Tuning an antibody Fv against ribosomal protein uL22

The target is large ribosomal subunit protein uL22 from Ehrlichia ruminantium: MSKVLVEAKGMGLRSTPYKLNLVADLIRGKPVSVAVMYLKFCKKKSARYISKVLKSAIANAQANYSVDVDNLYIKEVLVGKSFSLRRIHARARGKACRVYKHYGNVIIKLFERV

The starting binder is an antibody Fv: VH: QVQLQESGPGLVKPSETLSLTCTVSGFSIRNFPWHWVRQAPGKGLEWLGVILSPRGPRYNTPFTSRLTISVDTSKNQFSLKLSSVTAADTAVYYCARTNFGYFDHWGQGTLVTVSS VL: EIVLTQSPDFQSVTPKEKVTITCRASQSIDDELHWYQQKPDQSPKLLIKHASTLASGIPSRFSGSGSGTDFTLTINSLEAEDAATYYCQQDEDLPPTFGQGTKLEIK

In silico complex, binder last:
């Protein structure tokens, strides 16, 4: 059983939890170096969000623990619902329409394997 | 220490297949991206492709129809095959590993000349 | 595909002087730019990772800076052993691409 070394969070990401989780599945359980490459293969917006969270987690691990990136693995990628905003878009004079914007959260936890 | 070593014929006839093997020591080939990069004499570096076990390889666009990269985990080796070669394929071929996006380990390089 | 353009292509430099090499990306690559040194008949050697972080074992006279599209490699006090060709490389997007190279000579 591996102890979580670091984590990083992306809160209020402009993507649905479903779309975020599709991308998260690409990297669950992978070495960090492989996960970075899989995210670059994926051109979805959710991949950009998750890539930034992953980079933050790696930087935290290196800064705080001086770990060898060769030994970093993704332990968990947690995806959850954040909130939805109801937007009112002004249209022709006095008419408005409603648009729902969905936001999700991502937490990436890394561990070191020797 | 991680070490990479290219091996294969240094001379290949036009229209035939160039075949190289990279042997990795000091590190398991599994679960890391492994690349082929070449450098024509007097020219810059050109990325050919990567293999990302357990996913399949990815190739630079000009080579998609001619290039095959494969891995043999039991021998800790990965290989390159480039079909239908011409003089333009004469280059030093390097195998390399990326770690977090940069190439942290390179093989010694092997010159492959395409000539009749 | 992200194009990296280095400047200059070639520079002849007196020992002990400061040398600056630039690399410009065709689109923003944040800090995903790396620098390599290649001496004749040798494989490339990593100098700088992520724009500004010195690789292990690289002398402190080397430094890197920049983000976005404009990046700089600096050699603060050039030594004879620094005569080589220098390449920048991006990994923001596939395919990874290299600059065309900058050759430094001592004179």
């Amino acid at each position: 059983m591996s102890k979580v070394l670091v984590e990083a969070k992306g809160m209020g990401l402009r993507s649905t939890p479903y779309k975020l989780n599709l991308v998260a599945d690409l990297i669950r359980g992978k070495p960090v170096s492989v996960a970075v490459m899989y995210l670059k293969f994926c051109k979805k917006k959710s991949a950009r969000y998750i890539s930034k969270v992953l980079k933050s987690a790696i930087a935290n691990a290196q800064a705080n623990y001086s770990v060898d990136v060769d030994n970093l693995y993704i332990k968990e990628v947690l995806v959850g619902k954040s909130f939805s905003l109801r937007r009112i878009h002004a249209r022709a004079r006095g008419k408005a329409c409603r648009v729902y914007k969905h936001y999700g959260n991502v937490i990436i936890k890394l561990f070191e394997r020797v | 220490q991680v070490q990479l070593q290219e091996s294969g014929p240094g001379l290949v006839k036009p229209s035939e297949t160039l075949s190289l093997t990279c042997t990795v020591s000091g590190f398991s080939i599994r679960n890391f991206p492994w690349h082929w990069v070449r450098q024509a004499p007097g020219k810059g570096l050109e990325w050919l492709g990567v293999i990302l076990s357990p996913r399949g390889p990815r190739y630079n666009t000009p080579f998609t129809s001619r290039l095959t990269i494969s891995v043999d985990t039991s021998k800790n080796q990965f290989s390159l095959k480039l079909s239908s070669v011409t003089a333009a394929d004469t280059a030093v071929y390097y195998c390399a590993r990326t770690n977090f996006g940069y190439f942290d380990h390179w093989g010694q390089g092997t010159l492959v000349t395409v000539s009749s | 595909e992200i194009v990296l353009t280095q400047s200059p292509d070639f520079q002849s430099v007196t020992p002990k002087e400061k040398v600056t090499i630039t690399c410009r990306a065709s689109q923003s690559i944040d800090d995903e730019l790396h620098w390599y040194q290649q001496k004749p008949d040798q494989s490339p050697k990593l100098l700088i990772k992520h724009a500004s972080t010195l690789a292990s074992g690289i002398p402190s006279r080397f430094s890197g800076s920049g983000s976005g599209t404009d990046f700089t490699l600096t050699i603060n006090s050039l030594e004879a052993e620094d005569a080589a060709t220098y390449y920048c490389q991006q990994d923001e997007d596939l395919p990874p691409t290299f600059g065309q190279g900058t050759k430094l000579e001592i004179k």

Binder residues carry H: for the heavy chain or L: for the light chain, and residues without a prefix belong to the target. Numbering runs sequentially along each chain rather than following an antibody scheme. All structures and outcomes here are computed predictions, untested by experiment.

The site is mostly helical, with nonpolar and aromatic side chains such as M37, Y38, F41, I58 and V69 alongside charged ones. In the starting design, CDR-H2 lies against V34, M37, Y38 and F41, while H:F100 in CDR-H3 meets I58 and V69. Several heavy-chain residues gather around the acidic D70, including its salt-bridge partner H:R97. The light chain pairs L:D91 with K40 and L:E32 with K55. Each step makes one mutation in the running best, which at first is this starting design.

Should H:F32Q be avoided? Yes, predicted binding drops. The phenylalanine in CDR-H1 rests against S33 and D70, and with glutamine there the binder cannot be placed reliably. A flexible polar side chain may be a poor substitute for the ring's broad surface. H:F32 stays.

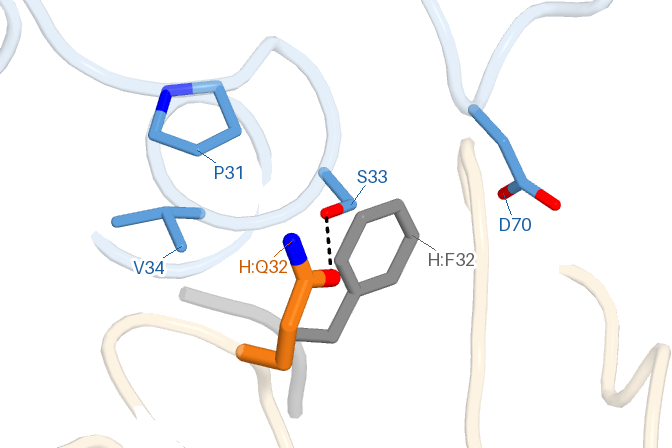
H:F32Q beside P31, S33, V34 and D70, with the old side chain in gray, the new one in orange and target residues in blue. These views use one predicted model apiece and draw its polar contacts as dashes; the text goes by what most predictions agree on, which may be fewer bonds.

Does H:L52A strengthen binding to the target? No, predicted binding gets far weaker. This CDR-H2 leucine touches V34, M37, Y38 and F41, and trimming it to a methyl group leaves no trustworthy model of the complex. The starting design seems to depend on that packing, and it remains the running best.

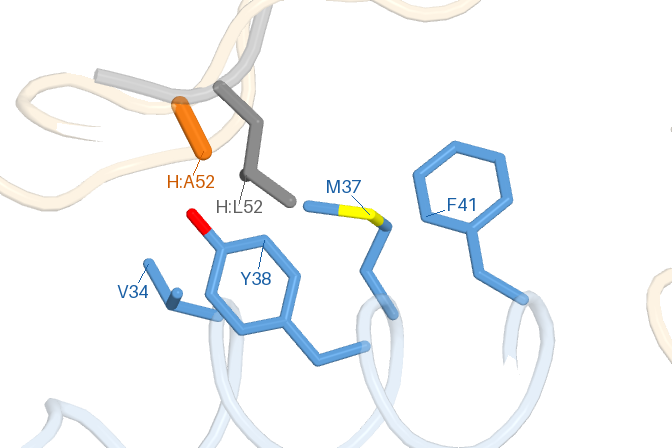
H:L52A with target residues V34, M37, Y38 and F41.

Does H:N99T favour or disfavour binding? It favours binding in the prediction. The CDR-H3 asparagine hydrogen-bonds to D70, whereas threonine leans on V69, a nonpolar partner that plausibly suits its methyl group. A close approach between the negative charges of H:D104 and D70 also disappears. H:N99T joins the running best.

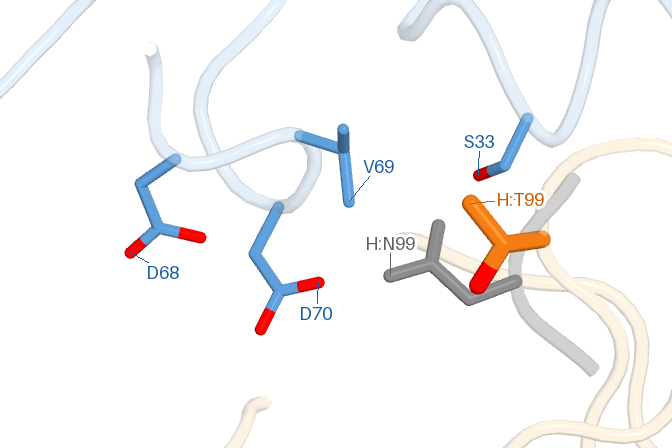
H:N99T with target residues S33, D68, V69 and D70.

Does H:T99S disrupt association with the target? Yes, modelled association is severely disrupted. Threonine sits against V69, but the serine variant has no dependable bound arrangement. Serine retains the hydroxyl and lacks the methyl group, which suggests that threonine's branched shape matters more here than polarity alone. H:T99 is kept.

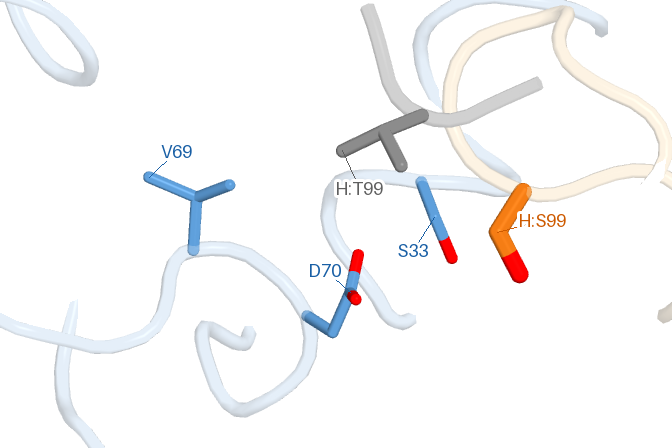
H:T99S with target residues S33, V69 and D70.

Should L:D93E be avoided? Not necessarily; it is predicted to be neutral. Neither acid at this CDR-L3 position holds a steady target contact in this comparison. Elsewhere, H:F100 picks up S33 and L:L94 loses its packing against K40. The longer side chain brings no clear benefit and is not carried forward.

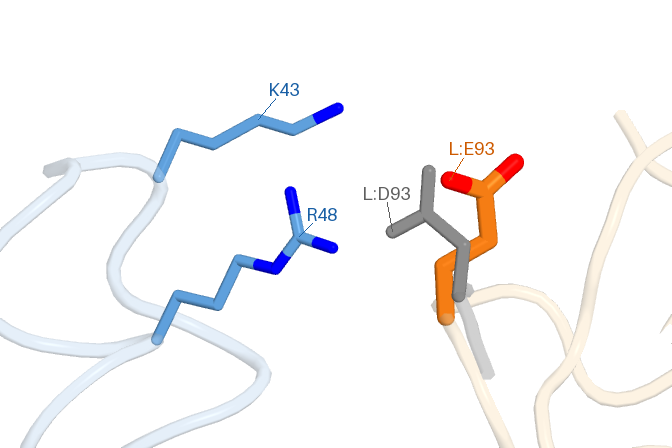
L:D93E with target residues K43 and R48.

Does H:T98V strengthen binding? No, binding is expected to be much weaker. This CDR-H3 threonine only grazes S33 and M37, yet the valine variant cannot be positioned with confidence. Such light contacts do not explain the loss. Since valine is nearly the same shape, the missing hydroxyl may help organise the loop itself. H:T98 stays.

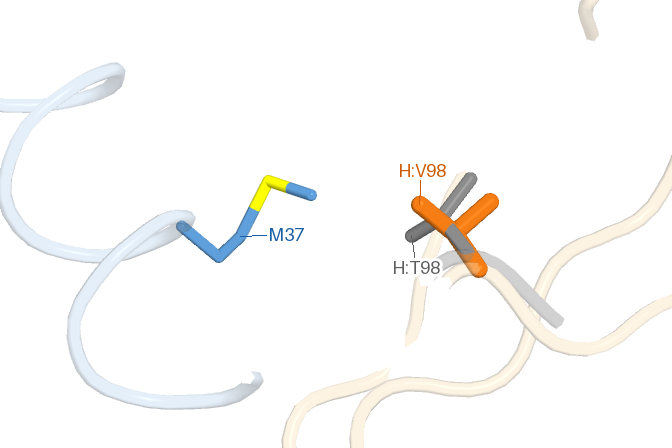
H:T98V with target residue M37.

Is H:L52R favourable or unfavourable for binding? It is strongly unfavourable in the prediction. Where leucine covers V34, M37, Y38 and F41, arginine yields no convincing complex. A long, charged side chain is probably hard to accommodate against this largely nonpolar patch, and the running best is unchanged.

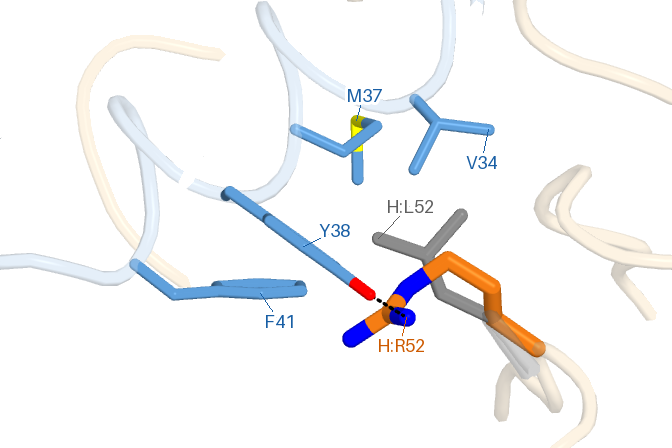
H:L52R with target residues V34, M37, Y38 and F41.

Does H:S53D disrupt association? No, computed association is essentially unaffected. Serine and aspartate both just brush Y38 from CDR-H2, so the added charge appears to have little to interact with. Elsewhere, H:D104 comes close to D70 again. The running best keeps its serine.

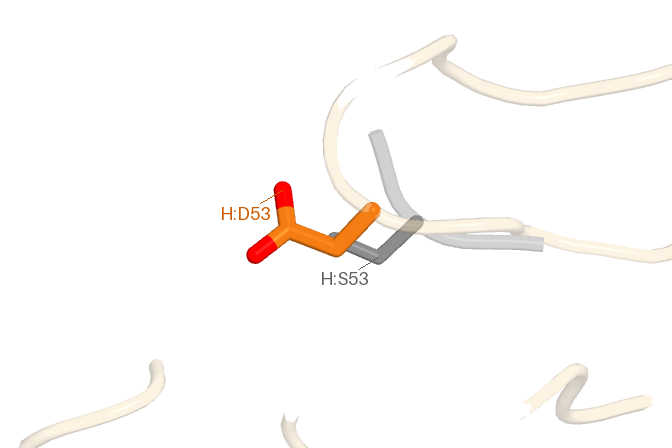
H:S53D, with no target residue near enough to be drawn.

Is H:F100H a mutation to avoid? Not necessarily; predicted binding is about the same. In the running best, this CDR-H3 phenylalanine contacts V32, I58 and V69. The smaller, more polar histidine retains only I58, and H:D104 again approaches D70. The position seems tolerant, though the contacts do not show why these changes cost so little. The mutation is not kept.

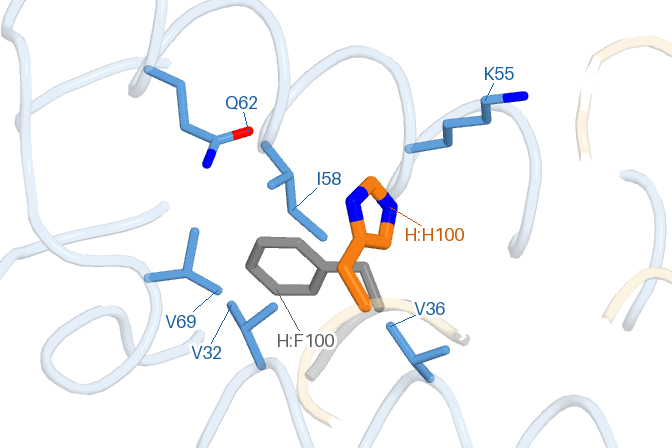
H:F100H with target residues V32, V36, K55, I58, Q62 and V69.

Does L:L94R strengthen the binder's hold on the target? No, the modelled hold gets far weaker. The CDR-L3 leucine lies against K40 and F41, and no reliable placement emerges with arginine. A likely reason is that it replaces a nonpolar partner for F41 with a positive charge near K40 and K43. L:L94 stays.

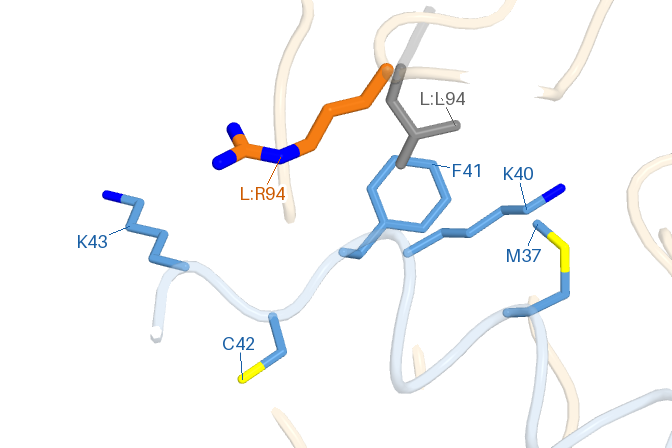
L:L94R with target residues M37, K40, F41, C42 and K43.

Does H:F27N favour or disfavour binding? It is predicted to favour binding. The CDR-H1 phenylalanine presses on D70, while asparagine makes no lasting target contact. Elsewhere, H:T99 gains a backbone hydrogen bond to S33 and H:F100 also meets S33, although H:D104 moves near D70. Removing the bulky ring may let CDR-H3 settle better against the helix. H:F27N joins H:N99T in the running best.

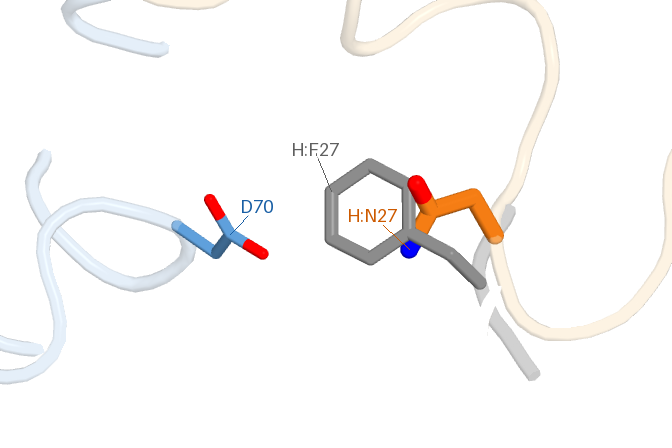
H:F27N with target residue D70.

Does H:R97Y disrupt association? Yes, predicted association suffers badly. The CDR-H3 arginine forms a salt bridge with D70, which tyrosine hardly reaches. H:T99 also loses its hydrogen bond to S33, H:F100 leaves V32, and H:N31 trades packing against P31 for a backbone hydrogen bond to S33. The positive charge probably anchors this region and may offset the nearby H:D104. H:R97 is retained.

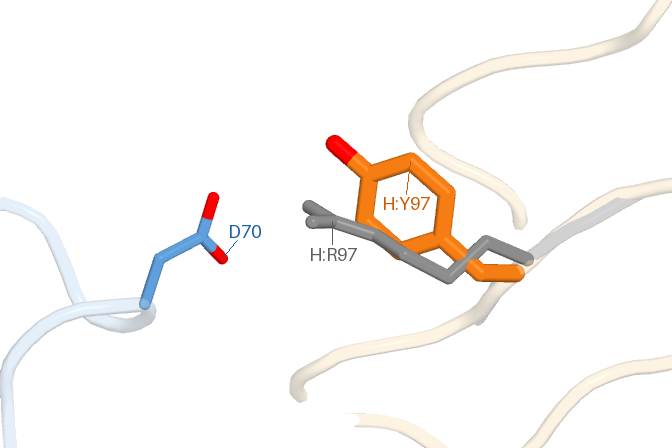
H:R97Y with target residue D70.

Should H:G101L be avoided? Not necessarily; its computed effect is neutral. Glycine at this CDR-H3 position has no steady contact, whereas leucine reaches V36, M37 and K40, and L:E92 gains a backbone hydrogen bond to K40. H:D104 also moves away from D70. However, the salt bridge from L:D91 to K40 and the hydrogen bond from H:T99 to S33 are lost. Gains and losses may simply cancel, and glycine stays.

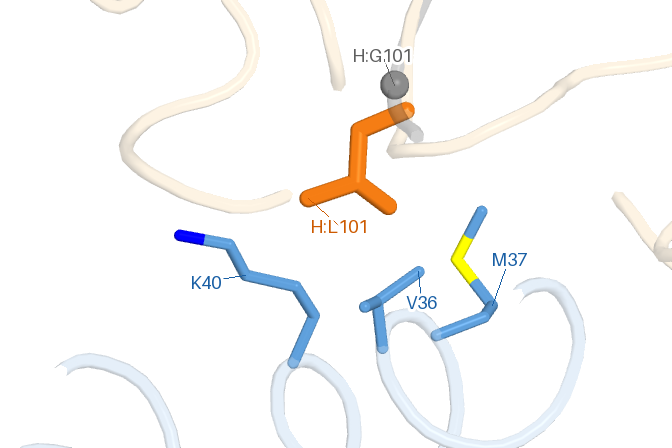
H:G101L with target residues V36, M37 and K40.

Does H:F32L strengthen binding? No, predicted binding gets weaker. The CDR-H1 ring lies against S33 and D70, while leucine only skims S33 and V34. H:T99 and H:F100 lose their respective hydrogen bond and packing with S33, and a salt bridge that the running best makes between L:D93 and K43 disappears. With both glutamine and leucine falling short, the aromatic shape appears to matter. H:F32 is kept.

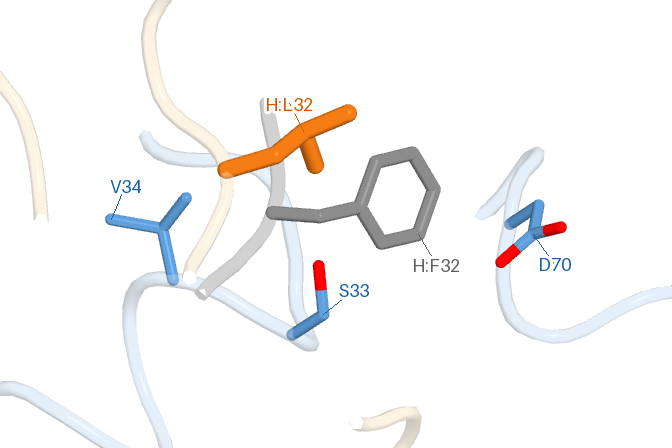
H:F32L with target residues S33, V34 and D70.

Does H:F100L work for or against binding? It works in favour of predicted binding. Phenylalanine here in CDR-H3 touches V32, S33, I58 and V69, and leucine keeps just I58 and V69. The contacts alone do not explain the gain. Leucine may fit these aliphatic partners more comfortably than the flat ring of either phenylalanine or histidine. H:F100L enters the running best.

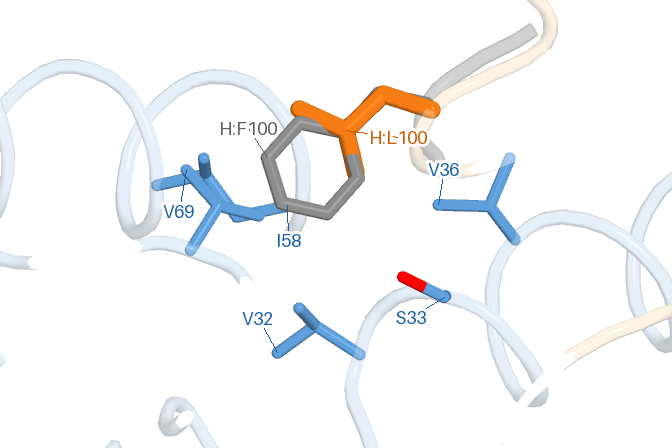
H:F100L with target residues V32, S33, V36, I58 and V69.

Does H:S53D disrupt association now that H:F27N and H:F100L are present? No, modelled association is again about the same. Either CDR-H2 side chain makes only glancing contact with Y38, and no other contacts change. Serine remains in place.

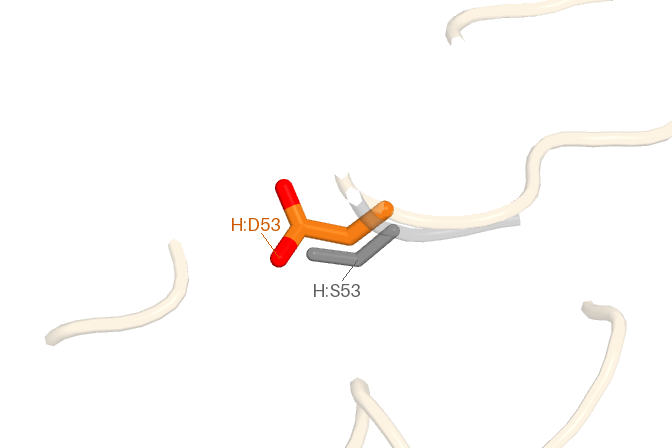
H:S53D in the updated design, with no target residue close enough to show.

Should H:L52A be avoided in the current running best? No, here it boosts predicted binding. Leucine spans V34, M37, Y38 and F41, whereas alanine sits against Y38 and forms a backbone hydrogen bond with it. Its CDR-H2 neighbours take up some of the vacated surface, with H:V50 reaching M37 and H:R55 reaching F41. The mutation is kept.

The same mutation fares far worse in the starting design, which lacks H:N99T, H:F27N and H:F100L. Those changes may secure the binder well enough for CDR-H2 to rearrange around a smaller residue, but no variant shows which of them is responsible.

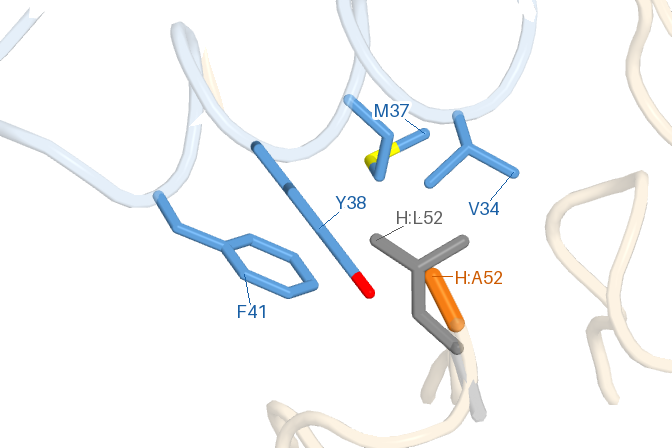
H:L52A in the updated design, with target residues V34, M37, Y38 and F41.

The best design overall carries H:F27N, H:L52A, H:N99T and H:F100L. It is predicted to bind far better than the starting design, and its interface is modelled with confidence.

Its sequence is: VH: QVQLQESGPGLVKPSETLSLTCTVSGNSIRNFPWHWVRQAPGKGLEWLGVIASPRGPRYNTPFTSRLTISVDTSKNQFSLKLSSVTAADTAVYYCARTTLGYFDHWGQGTLVTVSS VL: EIVLTQSPDFQSVTPKEKVTITCRASQSIDDELHWYQQKPDQSPKLLIKHASTLASGIPSRFSGSGSGTDFTLTINSLEAEDAATYYCQQDEDLPPTFGQGTKLEIK

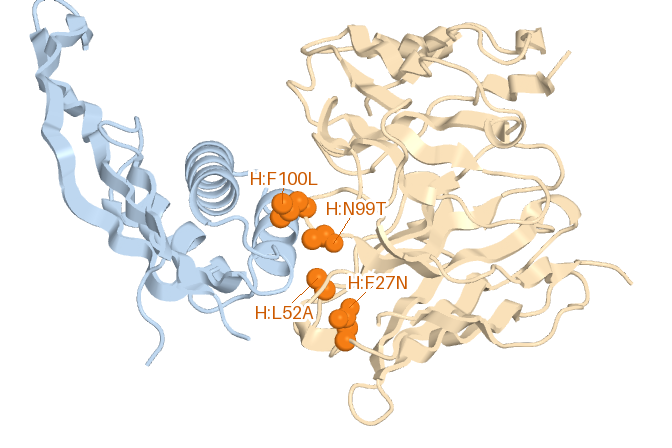
The final complex, with the target in pale blue, the binder in pale orange and side chains that differ from the start as orange spheres.

Around S33, V69 and D70, the predictions favour a positive charge at H:97 to pair with D70, an aromatic ring at H:32, and threonine at H:99, which rests on V69 and makes a backbone hydrogen bond to S33. Leucine at H:100 suits I58 and V69 better than either ring tried. They also prefer asparagine to phenylalanine at H:27 and threonine to valine at H:98, although neither preferred residue has much direct contact with the target.

Across M37, Y38 and F41, the favoured design shares the packing among H:P33, H:V50, H:A52, H:R55, H:R58 and L:L94. Alanine at H:52 is preferred only in the design with the other heavy-chain changes, and the starting design does much better with leucine. The target's lysines meet light-chain acids, with L:D91 at K40, L:D93 at K43, and L:D31 and L:E32 at K55, though no step tests removing those charges.

The predictions argue against arginine at H:52 or L:94, tyrosine in place of H:R97, glutamine or leucine in place of H:F32, and even the modest swaps H:T98V and H:T99S. Extra contact, as with H:G101L, need not help. What they favour for this target is nonpolar side chains sized to fit alongside their neighbours, bordered by charges that complement the target's own.